# Fitting a minibinder to a basic surface of interleukin-7

This site on interleukin-7 from Otophysi fishes is crowded with lysine, arginine and histidine, spread over helices and loops with only scattered hydrophobic footholds. Such side chains are comfortable in water, so a binder has to repay the cost of desolvating them and holding them still.

Target sequence: MARVQYAVLLLTIAIALLESYGKAKEIKCISQPPCFDLLIVERMTQRLSKDVLGADNDNILLKSKTFGKIRHKKYLHSCVLQKIIEFFEKVLSSDQYIQNNHLDLLSTLDRVRNCTHKVKRCDRLYQEANQQVEFEIAEAEMSAQEVAVFQLQKLNHANQNLNDTTIRATAMDELKALHHYIPGSAFRKTNS

The 64-residue starting minibinder: MEPKVYKFKHEDFIITVTEYPDGNIVSASTAEEDEEDRDVYTVDENGKLYSEYAGDPVEDAIEI

Predicted structure:
Amino acid sequence: MARVQYAVLLLTIAIALLESYGKAKEIKCISQPPCFDLLIVERMTQRLSKDVLGADNDNILLKSKTFGKIRHKKYLHSCVLQKIIEFFEKVLSSDQYIQNNHLDLLSTLDRVRNCTHKVKRCDRLYQEANQQVEFEIAEAEMSAQEVAVFQLQKLNHANQNLNDTTIRATAMDELKALHHYIPGSAFRKTNS
Amino acid sequence: MEPKVYKFKHEDFIITVTEYPDGNIVSASTAEEDEEDRDVYTVDENGKLYSEYAGDPVEDAIEI
């Protein structure tokens, strides 16, 4: 058997493997400029919580540990975050006191939404959330996909019931923790 | 100098971070995501896999 034939075969296999692994392309690490300071979001939401009575409930946003399952899944997290921000913008913009006294928070949330990467395939995830009715799986056992769908379902239910003062009070209370749900790439501290 | 190469396993994915001597850092993932939806990874000062999107370490990733 000719050794040149073996060498050509091995080279051909190596080239094919490199081309098959081509989805792992060379991507430079890019430091994006911050859209806004993280402390501004935290300070604004804390200022709001002192001005507006909230309820100590945790029924709209999943707890940070559960939500953490999608935190490093950019394609899921980005889609869910868009709906989180949209929900809070809706809650805040429907309140005349907030519009008169905390308009800067509304504009900051809009900036966060615009600074966050938008994923092409969000519509499929949103459609799945609209079609699933019940989870029978404990939150600790949910996959990342199921956590994303479950969070979207909780937002959908809250959106449909915004005339309920308990839902609105819960939303106002959960705003103080909103910064935990925003990815660091959307903002970072600016010292320059 | 030769590039430093790190490999991590995160769930079912393999993530490779390559640090070049000129300061360039390249990351790759075996995830089947569209290229534009993929995260960018680095290795932090503690040797942990760092997600640029999330802005924090991927604590459950295991170096291999």

All structures and effects on binding here are computed, based on how a structure prediction model judges the interface, and none is measured. Each substitution is made on the working design, meaning the best one so far.

## E to D at position 11

Binder E11 sits in a loop and forms a salt bridge with target K73. The aspartate variant shows improved predicted binding and becomes the working design. The bridge survives, the pose shifts, and binder D39 comes to rest against target K74. The shorter side chain may hold the same charge pair with less flexibility to lose.

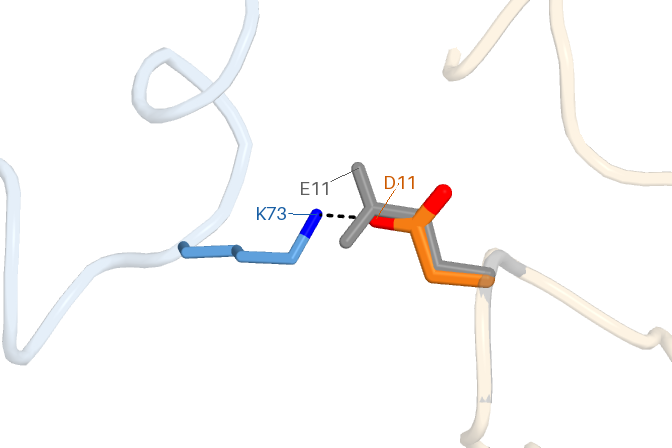
E to D at position 11 beside target K73, with the old side chain gray, the new one orange and the target blue. Dashes in these pictures mark polar contacts in a single prediction; the text counts only contacts that most of the models share.

## H to F at position 10

Binder H10, on strand 1, only grazes target H72 and K73. The phenylalanine variant is predicted to engage the target about as strongly as the working design, so H10 stays. The new ring lies against target H72, but that contact apparently adds little on balance.

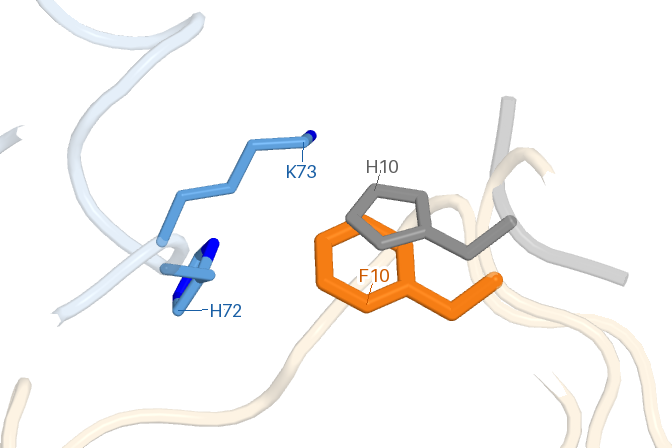
H to F at position 10, with target H72 and K73.

## V to I at position 43

Binder V43, on strand 4, has no lasting contact with the target. Isoleucine is predicted to leave binding about unchanged and is not kept. It makes no steady contact either, which probably explains why the extra carbon is tolerated, although the shifted pose separates binder D39 from target K74.

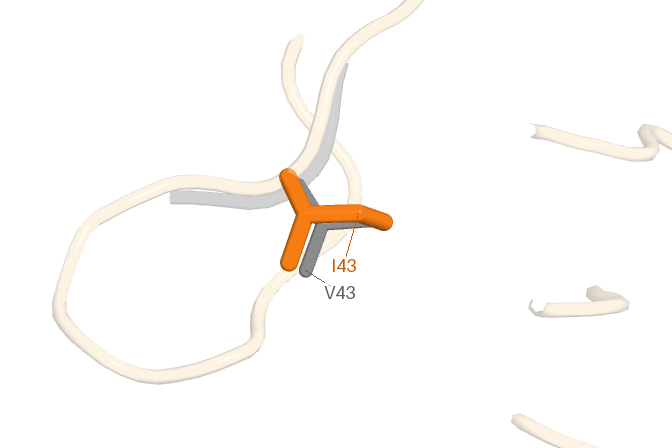
V to I at position 43, with no target residue close enough to draw.

## F to E at position 13

Binder F13, on strand 2, leans against target K73. With glutamate here, the result is a tighter predicted binder than the working design, and the substitution is carried forward. E13 forms a salt bridge with K73, while binder E36 loses its packing against target K120. A carboxylate likely suits this lysine better than a phenyl ring because it answers the charge directly.

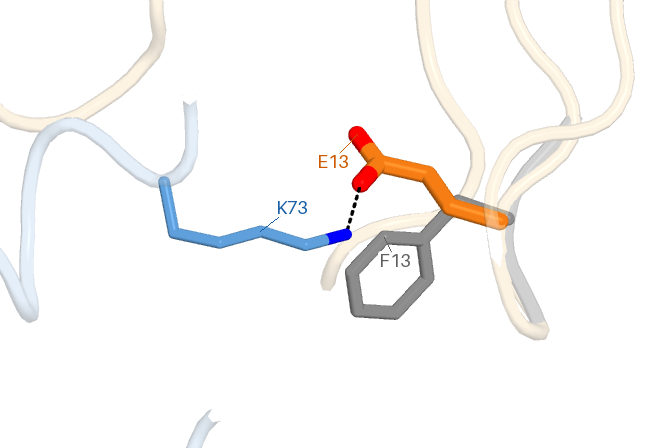
F to E at position 13, with target K73.

## N to Y at position 24

Binder N24, on strand 3, rests against target E26. The tyrosine variant shows greatly reduced predicted binding and is dropped. Y24 gives up E26 and only brushes target I27, and binder Y53 loses its hydrogen bond to the target S78 backbone. The bulky ring may disturb how the binder sits without finding a useful surface of its own.

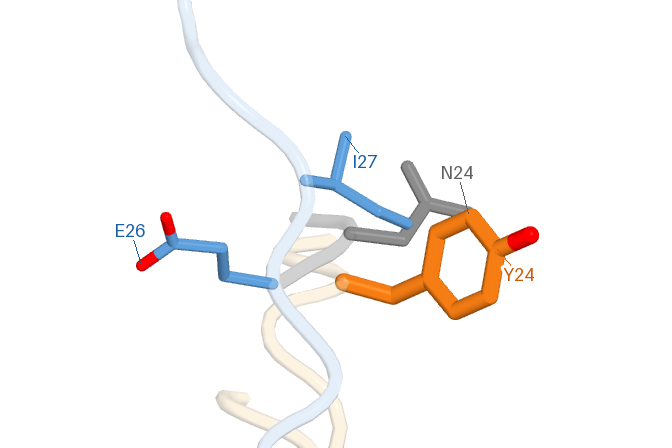
N to Y at position 24, with target E26 and I27.

## T to Y at position 30

Binder T30 is a loop residue without a steady partner on the target. The tyrosine variant is predicted to engage the target far less strongly than the working design, so T30 stays. Y30 finds no partner either, and the pose shifts to bring binder E32 against target Y75. These contacts do not explain the loss.

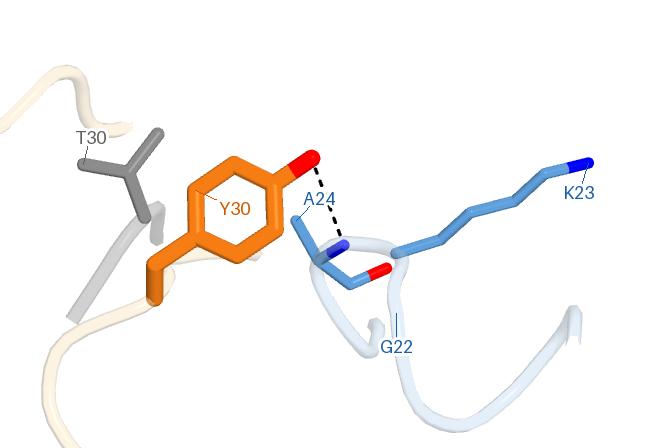
T to Y at position 30, with target G22, K23 and A24.

## A to V at position 54

Binder A54, in a loop, nestles against target H72 and makes a backbone-to-backbone hydrogen bond with target G184. Against the working design, valine is predicted to make a far poorer binder and is discarded. The modelled complex is too uncertain for its contacts to be read. One possibility is that a branched side chain cannot fit where the backbones approach so closely.

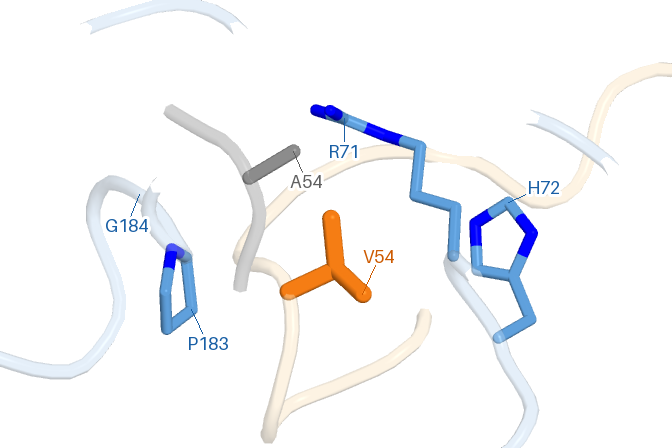
A to V at position 54, with target R71, H72, P183 and G184.

## A to S at position 54

Serine adds a hydroxyl to the same binder alanine, beside target H72 and G184. The result is a looser predicted binder than the working design, and it is set aside. S54 keeps the alanine's contacts and adds a hydrogen bond to H72. However, binder D56 and P57 lose their hydrogen bonds to that histidine, and binder D11 loses its bridge to target K73. The hydroxyl seems to compete with an existing network.

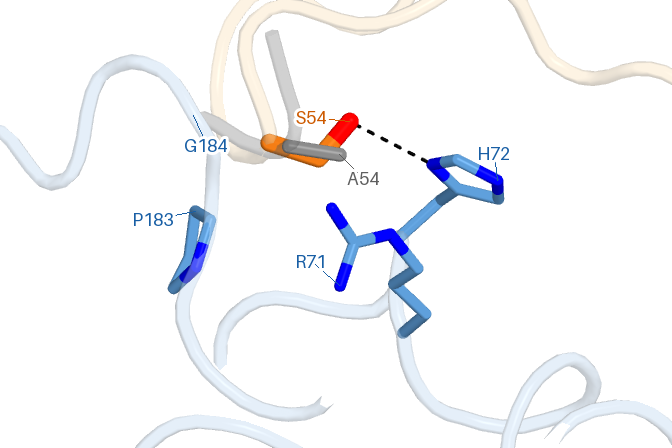
A to S at position 54, with target R71, H72, P183 and G184.

## A to T at position 54

Threonine brings both a branch and a hydroxyl to where binder A54 meets target H72 and G184. This variant shows reduced predicted binding, so alanine stays. T54 touches target R71, H72 and P183 and hydrogen bonds to H72 and, through its backbone, to target S185. The G184 bond is lost, as are the links from binder D56 to H72 and binder D11 to target K73. Taken with valine and serine, this suggests that anything beyond a methyl group unsettles the loop, with a hydroxyl offering partial compensation.

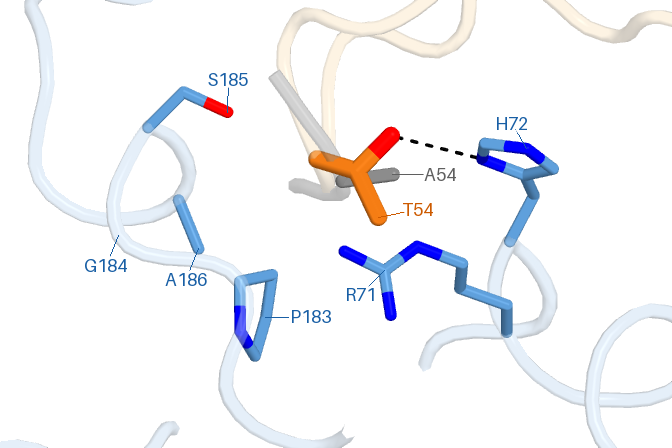
A to T at position 54, with target R71, H72 and P183 through A186.

## D to Y at position 56

Binder D56, on strand 6, forms a salt bridge with target R71 and a hydrogen bond with target H72. The tyrosine variant is predicted to engage the target far less strongly than the working design and is dropped. Y56 lies against R71 and hydrogen bonds to it, but the charge pair is gone, and neither Y56 nor binder P57 bonds to H72. A neutral ring is probably a poor substitute for a compact carboxylate serving both target residues.

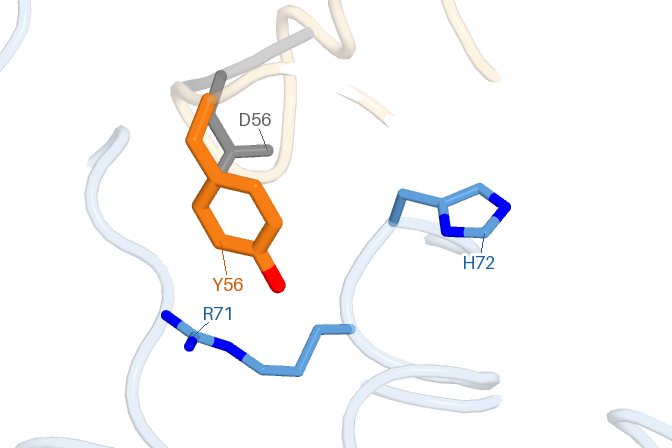
D to Y at position 56, with target R71 and H72.

## S to V at position 51

Binder S51, on strand 5, makes only glancing contact with target H72. Valine is predicted to leave the binder far poorer than the working design and is not kept. V51 presses against H72, while binder Y53 loses its hydrogen bond to the target S78 backbone. The added bulk may push the adjoining binder loop out of register.

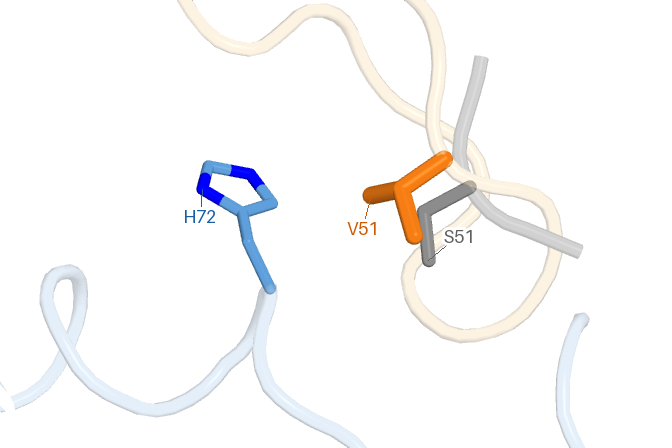
S to V at position 51, with target H72.

## T to F at position 30

Phenylalanine replaces binder T30, the loop residue with no persistent target contact. The result is a looser predicted binder than the working design, and threonine again stays. F30 holds no contact itself, though binder E32 and E36 gain packing against target Y75 and K120, respectively. Since both aromatic replacements do harm without engaging the target, threonine may help to shape the binder's own loop.

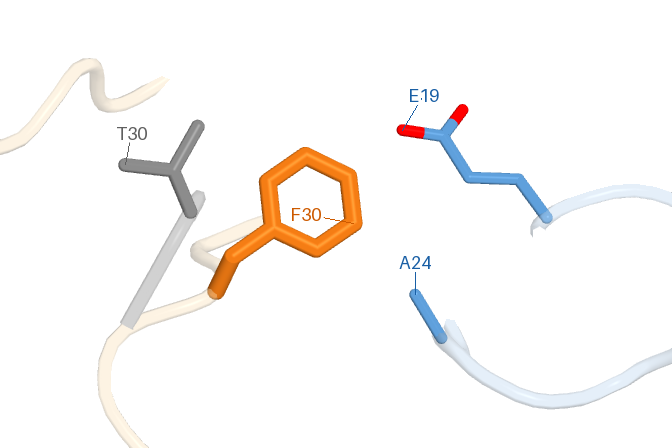
T to F at position 30, with target E19 and A24.

## R to A at position 38

In the working design, binder loop residue R38 just skims target K74. The alanine variant shows improved predicted binding and is carried forward. A38 has only slight contact with target K25 and K74, but in the shifted pose binder E33 gains a salt bridge with target R121. Removing a long, positive side chain near these lysines plausibly relieves repulsion and lets the acidic loop settle.

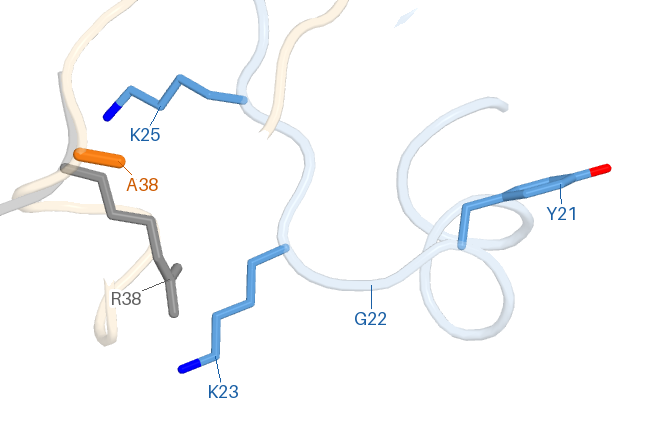
R to A at position 38, with target Y21, G22, K23 and K25.

## D to W at position 37

Binder D37, in the same loop, touches target V119, hydrogen bonds to the target K120 backbone and uses its own backbone to bond to target K74. The tryptophan variant is predicted to engage the target less strongly than the working design and is dropped. W37 keeps the K74 bond and lies against target H117, but the V119 and K120 contacts go, along with binder E36's salt bridge to K120. A small acid appears to position this loop better than an indole does.

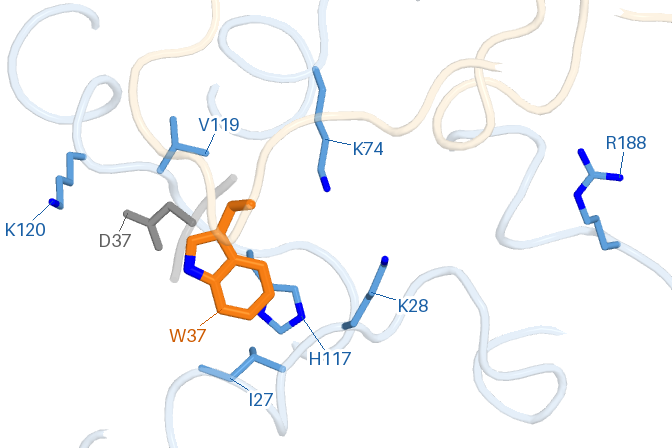
D to W at position 37, with target residues including K74, H117, V119 and K120.

## S to V at position 27

Binder S27, on strand 3, lightly touches target K23 and K25. Against the working design, valine is predicted to give a far poorer binder, so serine stays. V27 makes only marginal contact with target K25, E26 and I27, and the shifted pose even adds hydrogen bonds elsewhere. The contacts offer no clear reason for so large a drop.

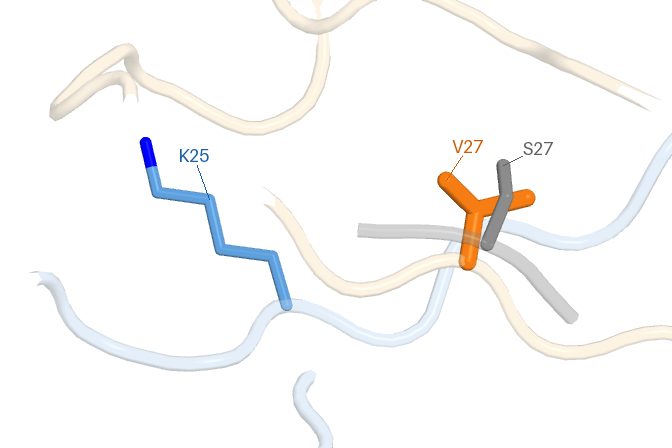
S to V at position 27, with target K25.

## T to R at position 42

Binder T42, on strand 4, sits against target I27. With arginine, the predicted result is about as tight a binder as the working design, which keeps T42. R42 has no steady target contact, while binder N24 and V26 pick up contacts with target E26. The gains and the loss may roughly cancel.

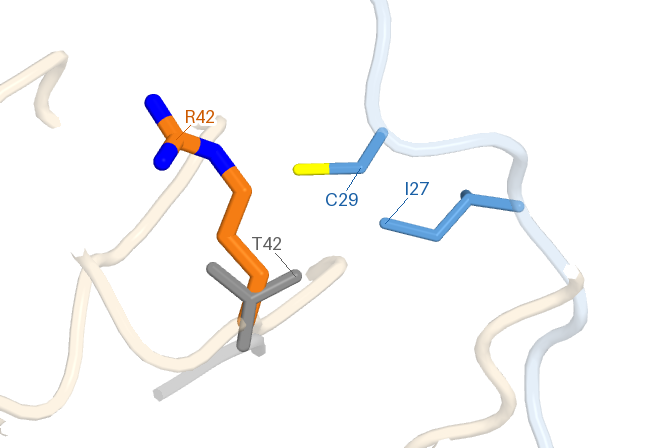
T to R at position 42, with target I27 and C29.

## Y to W at position 53

Binder loop residue Y53 lies among target K74, H77, S78 and P183, hydrogen bonding to H77 and the S78 backbone. The tryptophan variant shows reduced predicted binding and is not kept. W53 reaches further, to target T116 and K118, and adds backbone bonding to target S185, but loses the S78 hydrogen bond. Elsewhere, binder A31 parts from target Y75 and R121, and binder E33 loses its bridge to target R124. The larger ring seems to gain local contact at the expense of the overall fit.

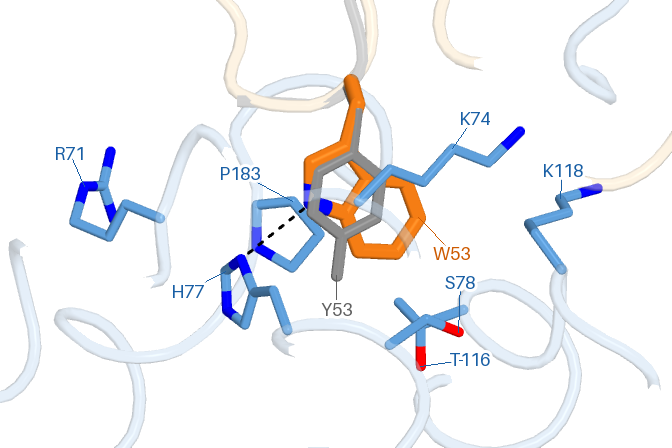
Y to W at position 53, with target R71, K74, H77, S78, T116, K118 and P183.

## S to Q at position 27

Glutamine puts a longer polar side chain where binder S27 grazes target K23 and K25. This variant is predicted to engage the target far less strongly than the working design and is discarded. Q27 finds no steady partner. Despite new polar contacts elsewhere, binder D11 loses its bridge to target K73, and binder A31 and E33 lose their packing against target Y75 and R121. With valine also faring badly, serine's small size is probably what matters.

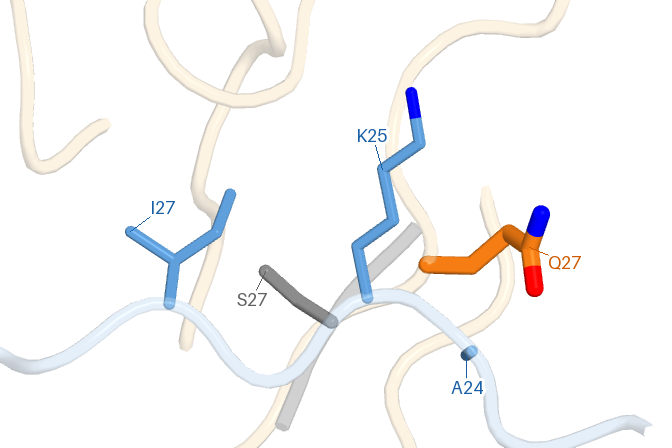
S to Q at position 27, with target A24, K25 and I27.

## The final design and what this target wants

The best design carries E to D at position 11, F to E at position 13 and R to A at position 38. Its predicted binding is far better than that of the start, and its interface is modelled with confidence.

Final sequence: MEPKVYKFKHDDEIITVTEYPDGNIVSASTAEEDEEDADVYTVDENGKLYSEYAGDPVEDAIEI

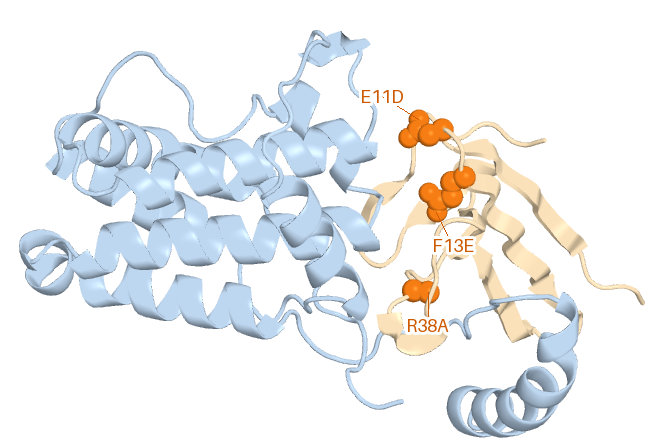
The whole final complex, with the target pale blue, the binder pale orange and the side chains that differ from the start as orange spheres.

The predictions favor a binder that meets this basic surface with well-placed acids. Binder D11 and E13 pair with target K73, binder D56 with target R71, binder E36 with target K120, and binder E33 with target R121 and R124. In the binder's acidic loop, aspartate is favored over tryptophan at position 37, and alanine over arginine at position 38.

They also favor a close fit around target H72 and H77. On the binder, that means tyrosine at position 53 for packing and hydrogen bonding, alanine at 54 and serine at 51, with D56 and the P57 backbone free to bond to target H72. Binder I25 and V26 add hydrophobic contact with target I27, L18 and A24, though neither is varied here.

Binder positions 10, 42 and 43 tolerate the substitutions tried. The predictions argue against added bulk at binder positions 24, 27, 30, 37, 51, 53, 54 and 56, even where the existing residue hardly meets the target. A new local contact often comes with losses elsewhere, so each substitution has to be judged across the whole interface.